# Substitutions in an antibody Fv against a tetratricopeptide repeat protein

The target is a tetratricopeptide repeat protein from Demerecviridae: MKASNLVALANIIETNASDYAVISITDNAIDGLTVVLERVDSGHVLTVQGDTLSELEQAIINGVQPF

The starting Fv, numbered sequentially along each chain: VH: QVQLVQSGAEVKKPGSSVKVSCKASGGSFYLYEVGWVRQAPGQGLEWVGSVISVVGRTNYARKFQGRVTITADKSSNIAYMELTSLRFEDTAVYYCARDPLVTEGGYTAINNGYFGVWGQGTTVTVSS VL: QSALTQPPSASGSPGQSVTISCTGTYNDIGRYNYVSWYQQHAGKVPKLMIFEVSKRPSGVPDRFSGSKSGNTASLTVSGLQAEDEADYYCSSIYYTNYRVVFGGGTKLTVL

Every structure and binding outcome here is computed, and none is measured.

## VH R57L

VH R57, in CDR-H2, forms a salt bridge with target E38 and a hydrogen bond to the backbone of target G43. Would you expect leucine to destabilise the complex?

No, predicted stability stays about the same, and the starting Fv remains the working design. The Fv docks differently, with leucine against target V22, I23 and S24, so this step cannot show that arginine is dispensable in the original arrangement.

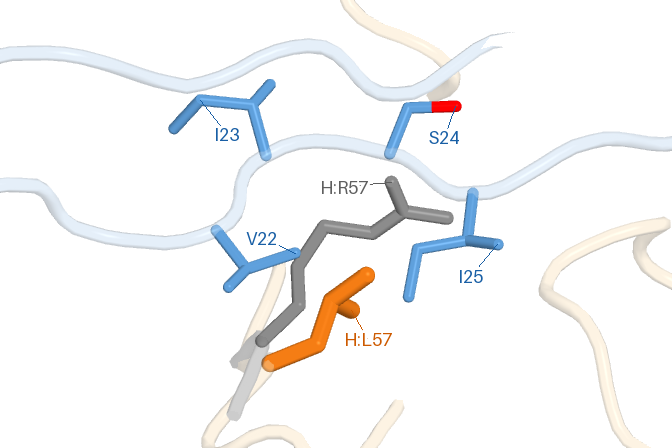
VH R57L near target V22, I23 and S24, with the old binder laid onto the new pose (old side chain gray, new orange, target blue). Here and below, any dashes link polar atoms that lie close in one sampled model; a bond that most other predictions lack is treated as absent in the text.

## VH V55Y

VH V55, also in CDR-H2, rests against target I23 and V45. Does a tyrosine variant bind more tightly?

No, predicted binding is weaker, so valine stays. The variant cannot be placed with confidence; perhaps the ring is too bulky for this hydrophobic patch.

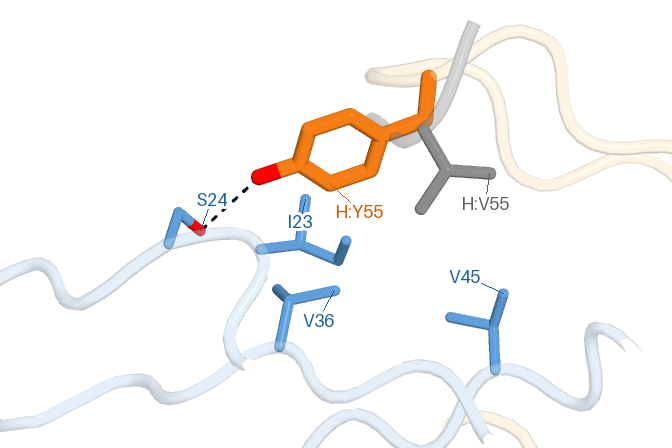
VH V55Y with target I23, S24, V36 and V45.

## VL R31K

VL R31, in CDR-L1, makes a salt bridge with target D41. Should lysine go into an affinity-maturation round?

It is optional: predicted binding is essentially unaffected, and arginine stays. Lysine lies against target F67, and elsewhere new packing appears while hydrogen bonds disappear. These changes may cancel.

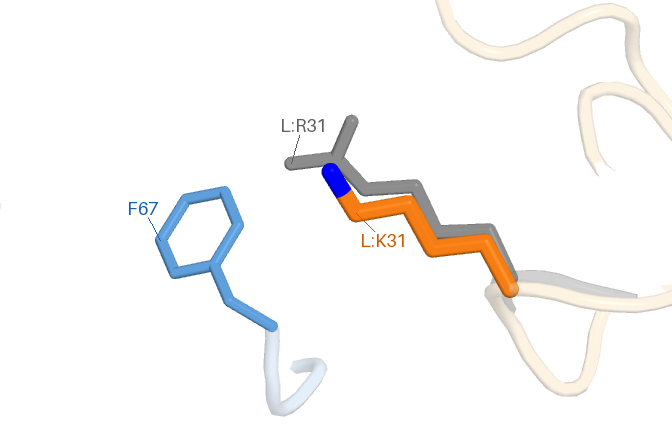
VL R31K beside target F67, with the old binder laid onto the new pose.

## VH L101P

VH L101, in CDR-H3, has no consistent contact with the target. Does proline raise, lower or preserve binding?

It raises predicted binding and joins the working design. Proline makes no consistent contact either, and a backbone hydrogen bond between VH N112 and target V45 is lost. Contacts do not explain the gain, though proline may stiffen the loop in a useful shape.

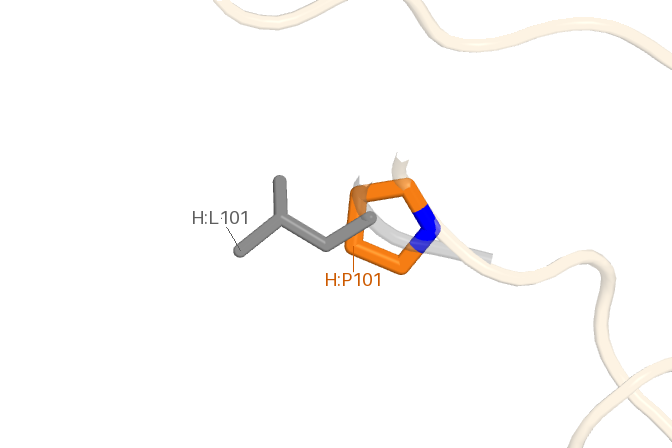
VH L101P, with no target residue close enough to draw.

## VL Y32R

In the working design, VL Y32 of CDR-L1 hydrogen-bonds to target R39 and leans on target R39 and S42. What does arginine here do to affinity?

Predicted affinity hardly changes, so tyrosine stays. The new positive charge sits near target R39, and some contacts elsewhere disappear. Why this costs so little is unclear.

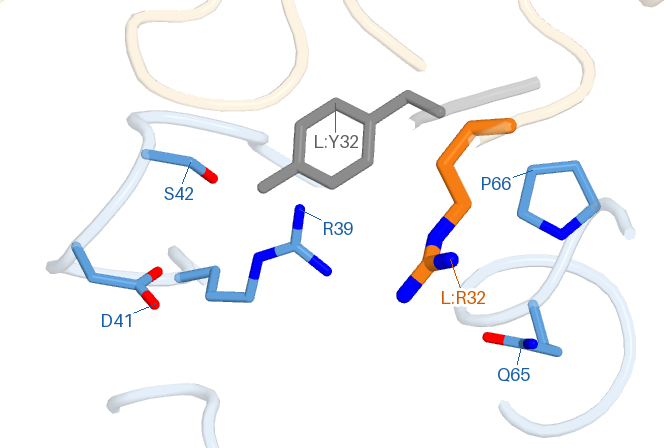
VL Y32R with target R39, D41, S42, Q65 and P66.

## VH A109W

VH A109, in CDR-H3, only grazes target L46, T47 and V48. Would you expect tryptophan to destabilise the complex?

Yes, the predicted loss is large, and the substitution is dropped. No reliable binding arrangement emerges. In the starting complex, the flanking VH T108 and I110 pair backbone to backbone with target Q49 and T47, and a large ring may prise that pairing apart.

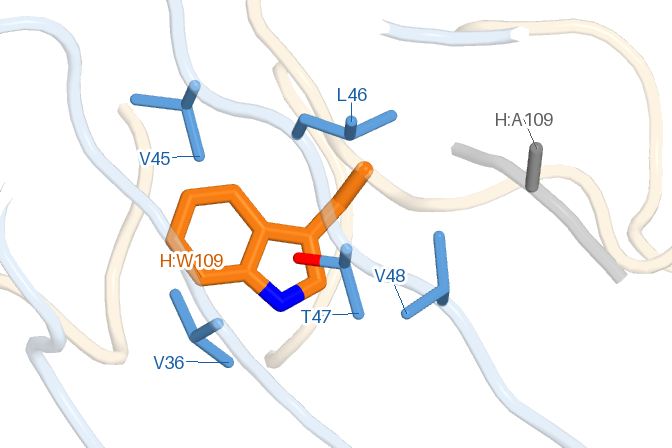
VH A109W laid onto the earlier pose, near target L46, T47 and V48.

## VH A109G

Glycine removes the methyl group from the same lightly touching VH A109. Does this variant bind more tightly than the working design?

No, it is predicted to bind more weakly and is set aside. Its placement is also uncertain. Glycine may loosen the loop while giving up what little packing alanine offers.

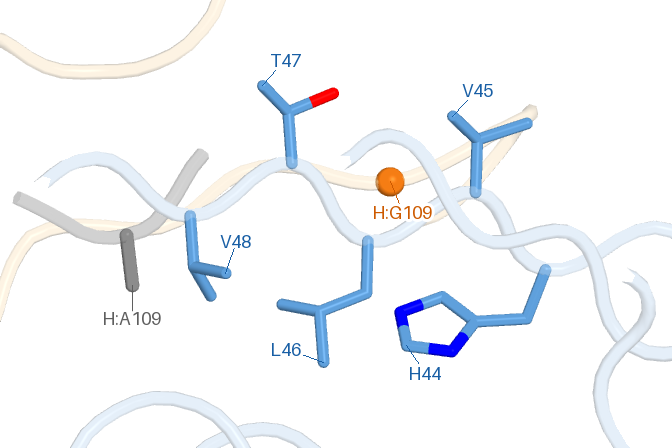
VH A109G laid onto the earlier pose, along target H44 to V48.

## VH A109V

Valine puts a small branched side chain where VH A109 brushes the target strand. Should it be carried forward?

Yes, it boosts predicted binding greatly and enters the working design. Valine reaches A59 on a target helix. Together, the three substitutions suggest a small hydrophobic space that glycine and alanine underfill and tryptophan overfills. Valine's preference for an extended backbone may also help.

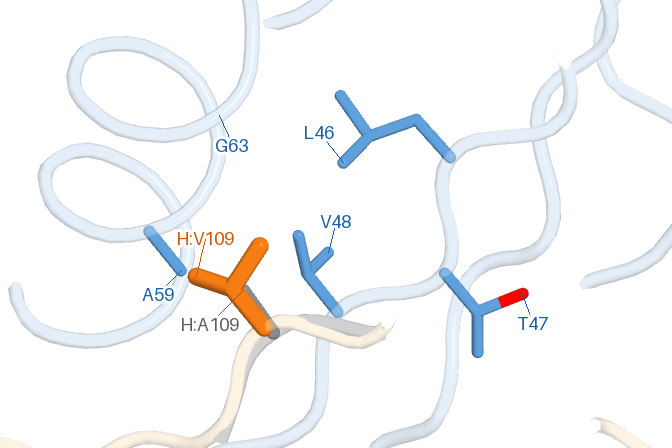
VH A109V among target L46, T47, V48, A59 and G63.

## VL N97D

VL N97, in CDR-L3, makes only glancing contact with target S42. Does aspartate raise, lower or preserve binding?

It raises predicted binding and is kept. Its own contact remains slight, but VH N111 gains a hydrogen bond to the backbone of target G63, while VL Y32 and Y34 lose contact with target Q65. The benefit may be indirect.

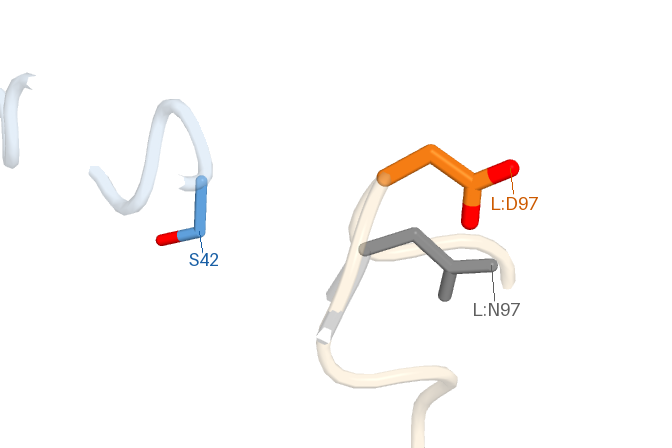
VL N97D beside target S42.

## VL E52V

VL E52, in CDR-L2, sits against target P66. What does valine do to affinity?

It lowers predicted affinity, so glutamate stays. Valine only skims target Q65, and the bond from VH N111 to target G63 goes, although VL Y34 and Y95 gain contacts. The shorter side chain probably cannot reach the proline.

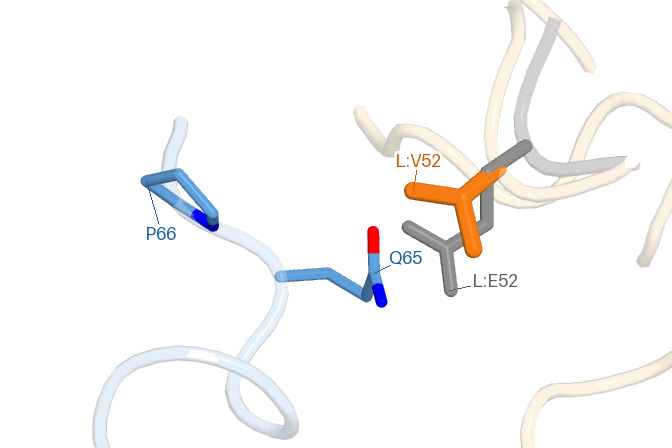
VL E52V with target Q65 and P66.

## VH Y114L

VH Y114, in CDR-H3, makes no lasting contact with the target. Would you expect leucine to destabilise the complex?

Yes, the modelled complex is much less stable, and tyrosine stays. Leucine makes no lasting contact either, and VH N111 loses its bond to target G63. The ring may support the loop from within the Fv, but contacts alone do not explain so large a loss.

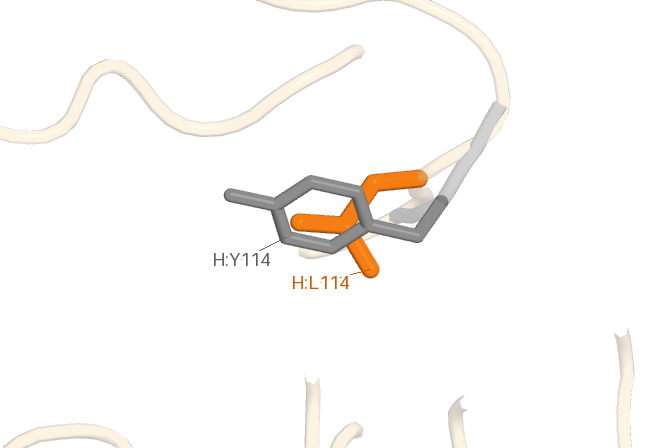
VH Y114L, with no target residue near enough to show.

## VH Y32F

VH Y32, in CDR-H1, also lacks a consistent target contact. Does phenylalanine, which removes only the hydroxyl, give tighter binding?

No, predicted binding is weaker, and the working design stands. Phenylalanine gains no target contact, and again the bond from VH N111 to target G63 disappears. The hydroxyl may help position the binding loops.

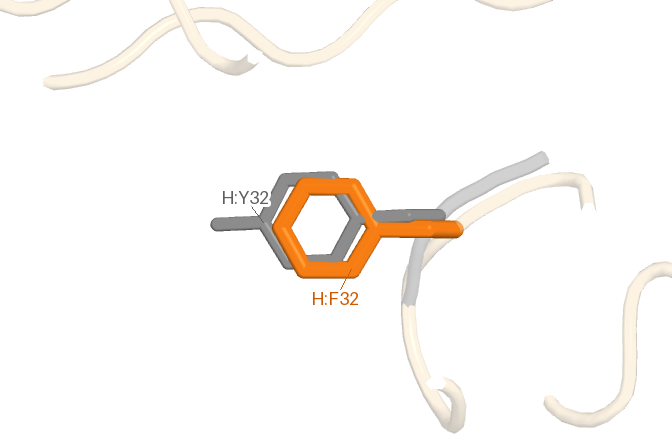
VH Y32F, with no target residue within drawing distance.

## VH N111P

VH N111, in CDR-H3, hydrogen-bonds to target H44 and the backbone of target G63. Should proline go into the working design?

No, it severely undermines predicted binding. Proline makes neither bond and merely brushes target V45 and L46, while contacts from other loops also vanish. It has no polar side chain, and its ring may distort the backbone beside the target strand.

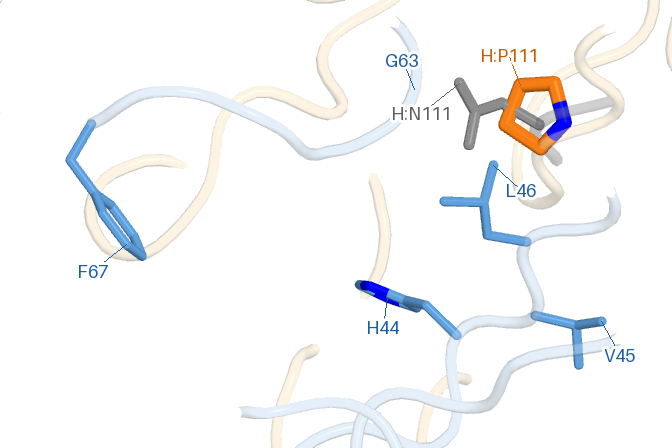
VH N111P with target H44, V45, L46, G63 and F67.

## VH N112S

The neighbouring VH N112 hydrogen-bonds to the backbone of target V45. Does serine raise, lower or preserve binding?

It lowers predicted binding, so asparagine stays. Serine keeps that bond and adds backbone pairing and packing with target V45. However, VH N111 loses its bond to target G63, and VL Y32 its bond to target R39. A closer local fit may cost more elsewhere.

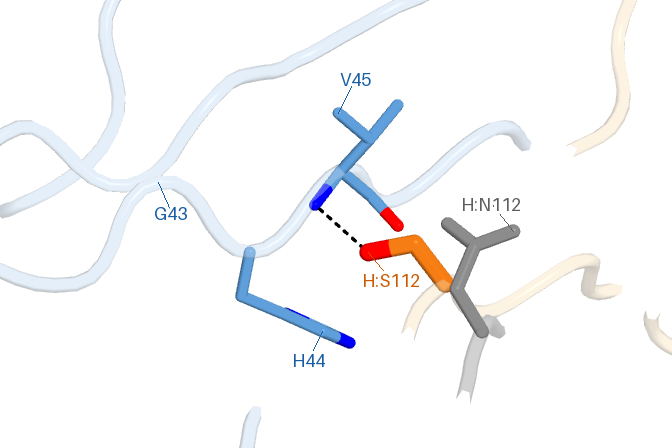
VH N112S beside target G43, H44 and V45.

## VH V55M

VH V55 still rests on target I23 and V45. What does the longer, flexible methionine do to affinity?

It sharply lowers predicted affinity, and valine stays. Methionine keeps both contacts and reaches target E38, while VL Y32 loses its bond to target R39. As with tyrosine, extra bulk seems unwelcome, though the contacts do not account for the size of the drop.

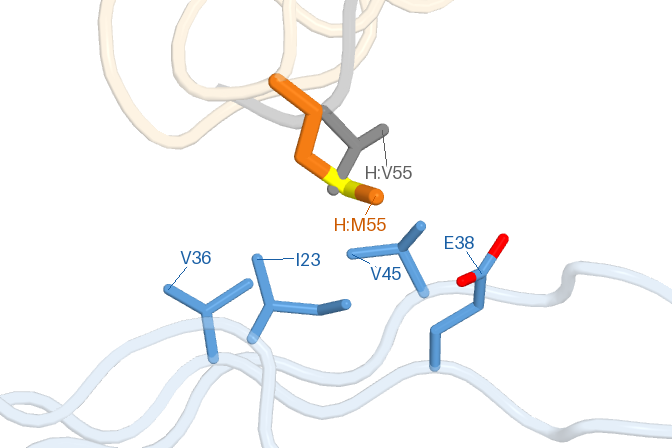
VH V55M with target I23, V36, E38 and V45.

## The resulting design and the target's preferences

The best design carries VH L101P, VH A109V and VL N97D, and is predicted to bind far better than the starting Fv.

Its sequence: VH: QVQLVQSGAEVKKPGSSVKVSCKASGGSFYLYEVGWVRQAPGQGLEWVGSVISVVGRTNYARKFQGRVTITADKSSNIAYMELTSLRFEDTAVYYCARDPPVTEGGYTVINNGYFGVWGQGTTVTVSS VL: QSALTQPPSASGSPGQSVTISCTGTYNDIGRYNYVSWYQQHAGKVPKLMIFEVSKRPSGVPDRFSGSKSGNTASLTVSGLQAEDEADYYCSSIYYTDYRVVFGGGTKLTVL

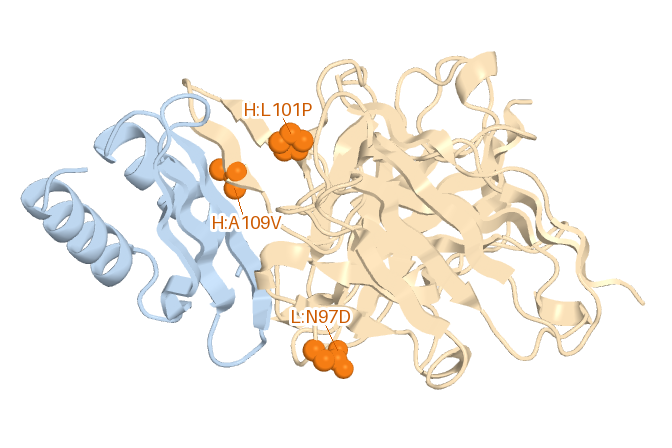
The whole complex, with the target pale blue, the Fv pale orange and the substituted side chains as orange spheres.

The predictions favour a CDR-H3 that follows the target strand, with VH T108 and I110 pairing with the backbone of target Q49 and T47, and aromatic VH Y107 lying on the adjacent helix. Within that loop, they favour a small branched hydrophobe at VH 109, facing target A59, and hydrogen-bonding asparagines at VH 111 and 112.

On either side, compact VH V55 suits target I23 and V45, and VL E52 reaches target P66. VH R57 pairs with target E38, and VL Y32, Y34 and Y98 gather around target F67, although no step shows these to be essential. Where direct contact is slight or absent, the predictions prefer proline at VH 101, aspartate at VL 97 and tyrosines at VH 32 and 114.

They disfavour bulk at VH 55, either extreme of size at VH 109, proline at VH 111, serine at VH 112 and valine at VL 52, even where the new residue gains contacts of its own.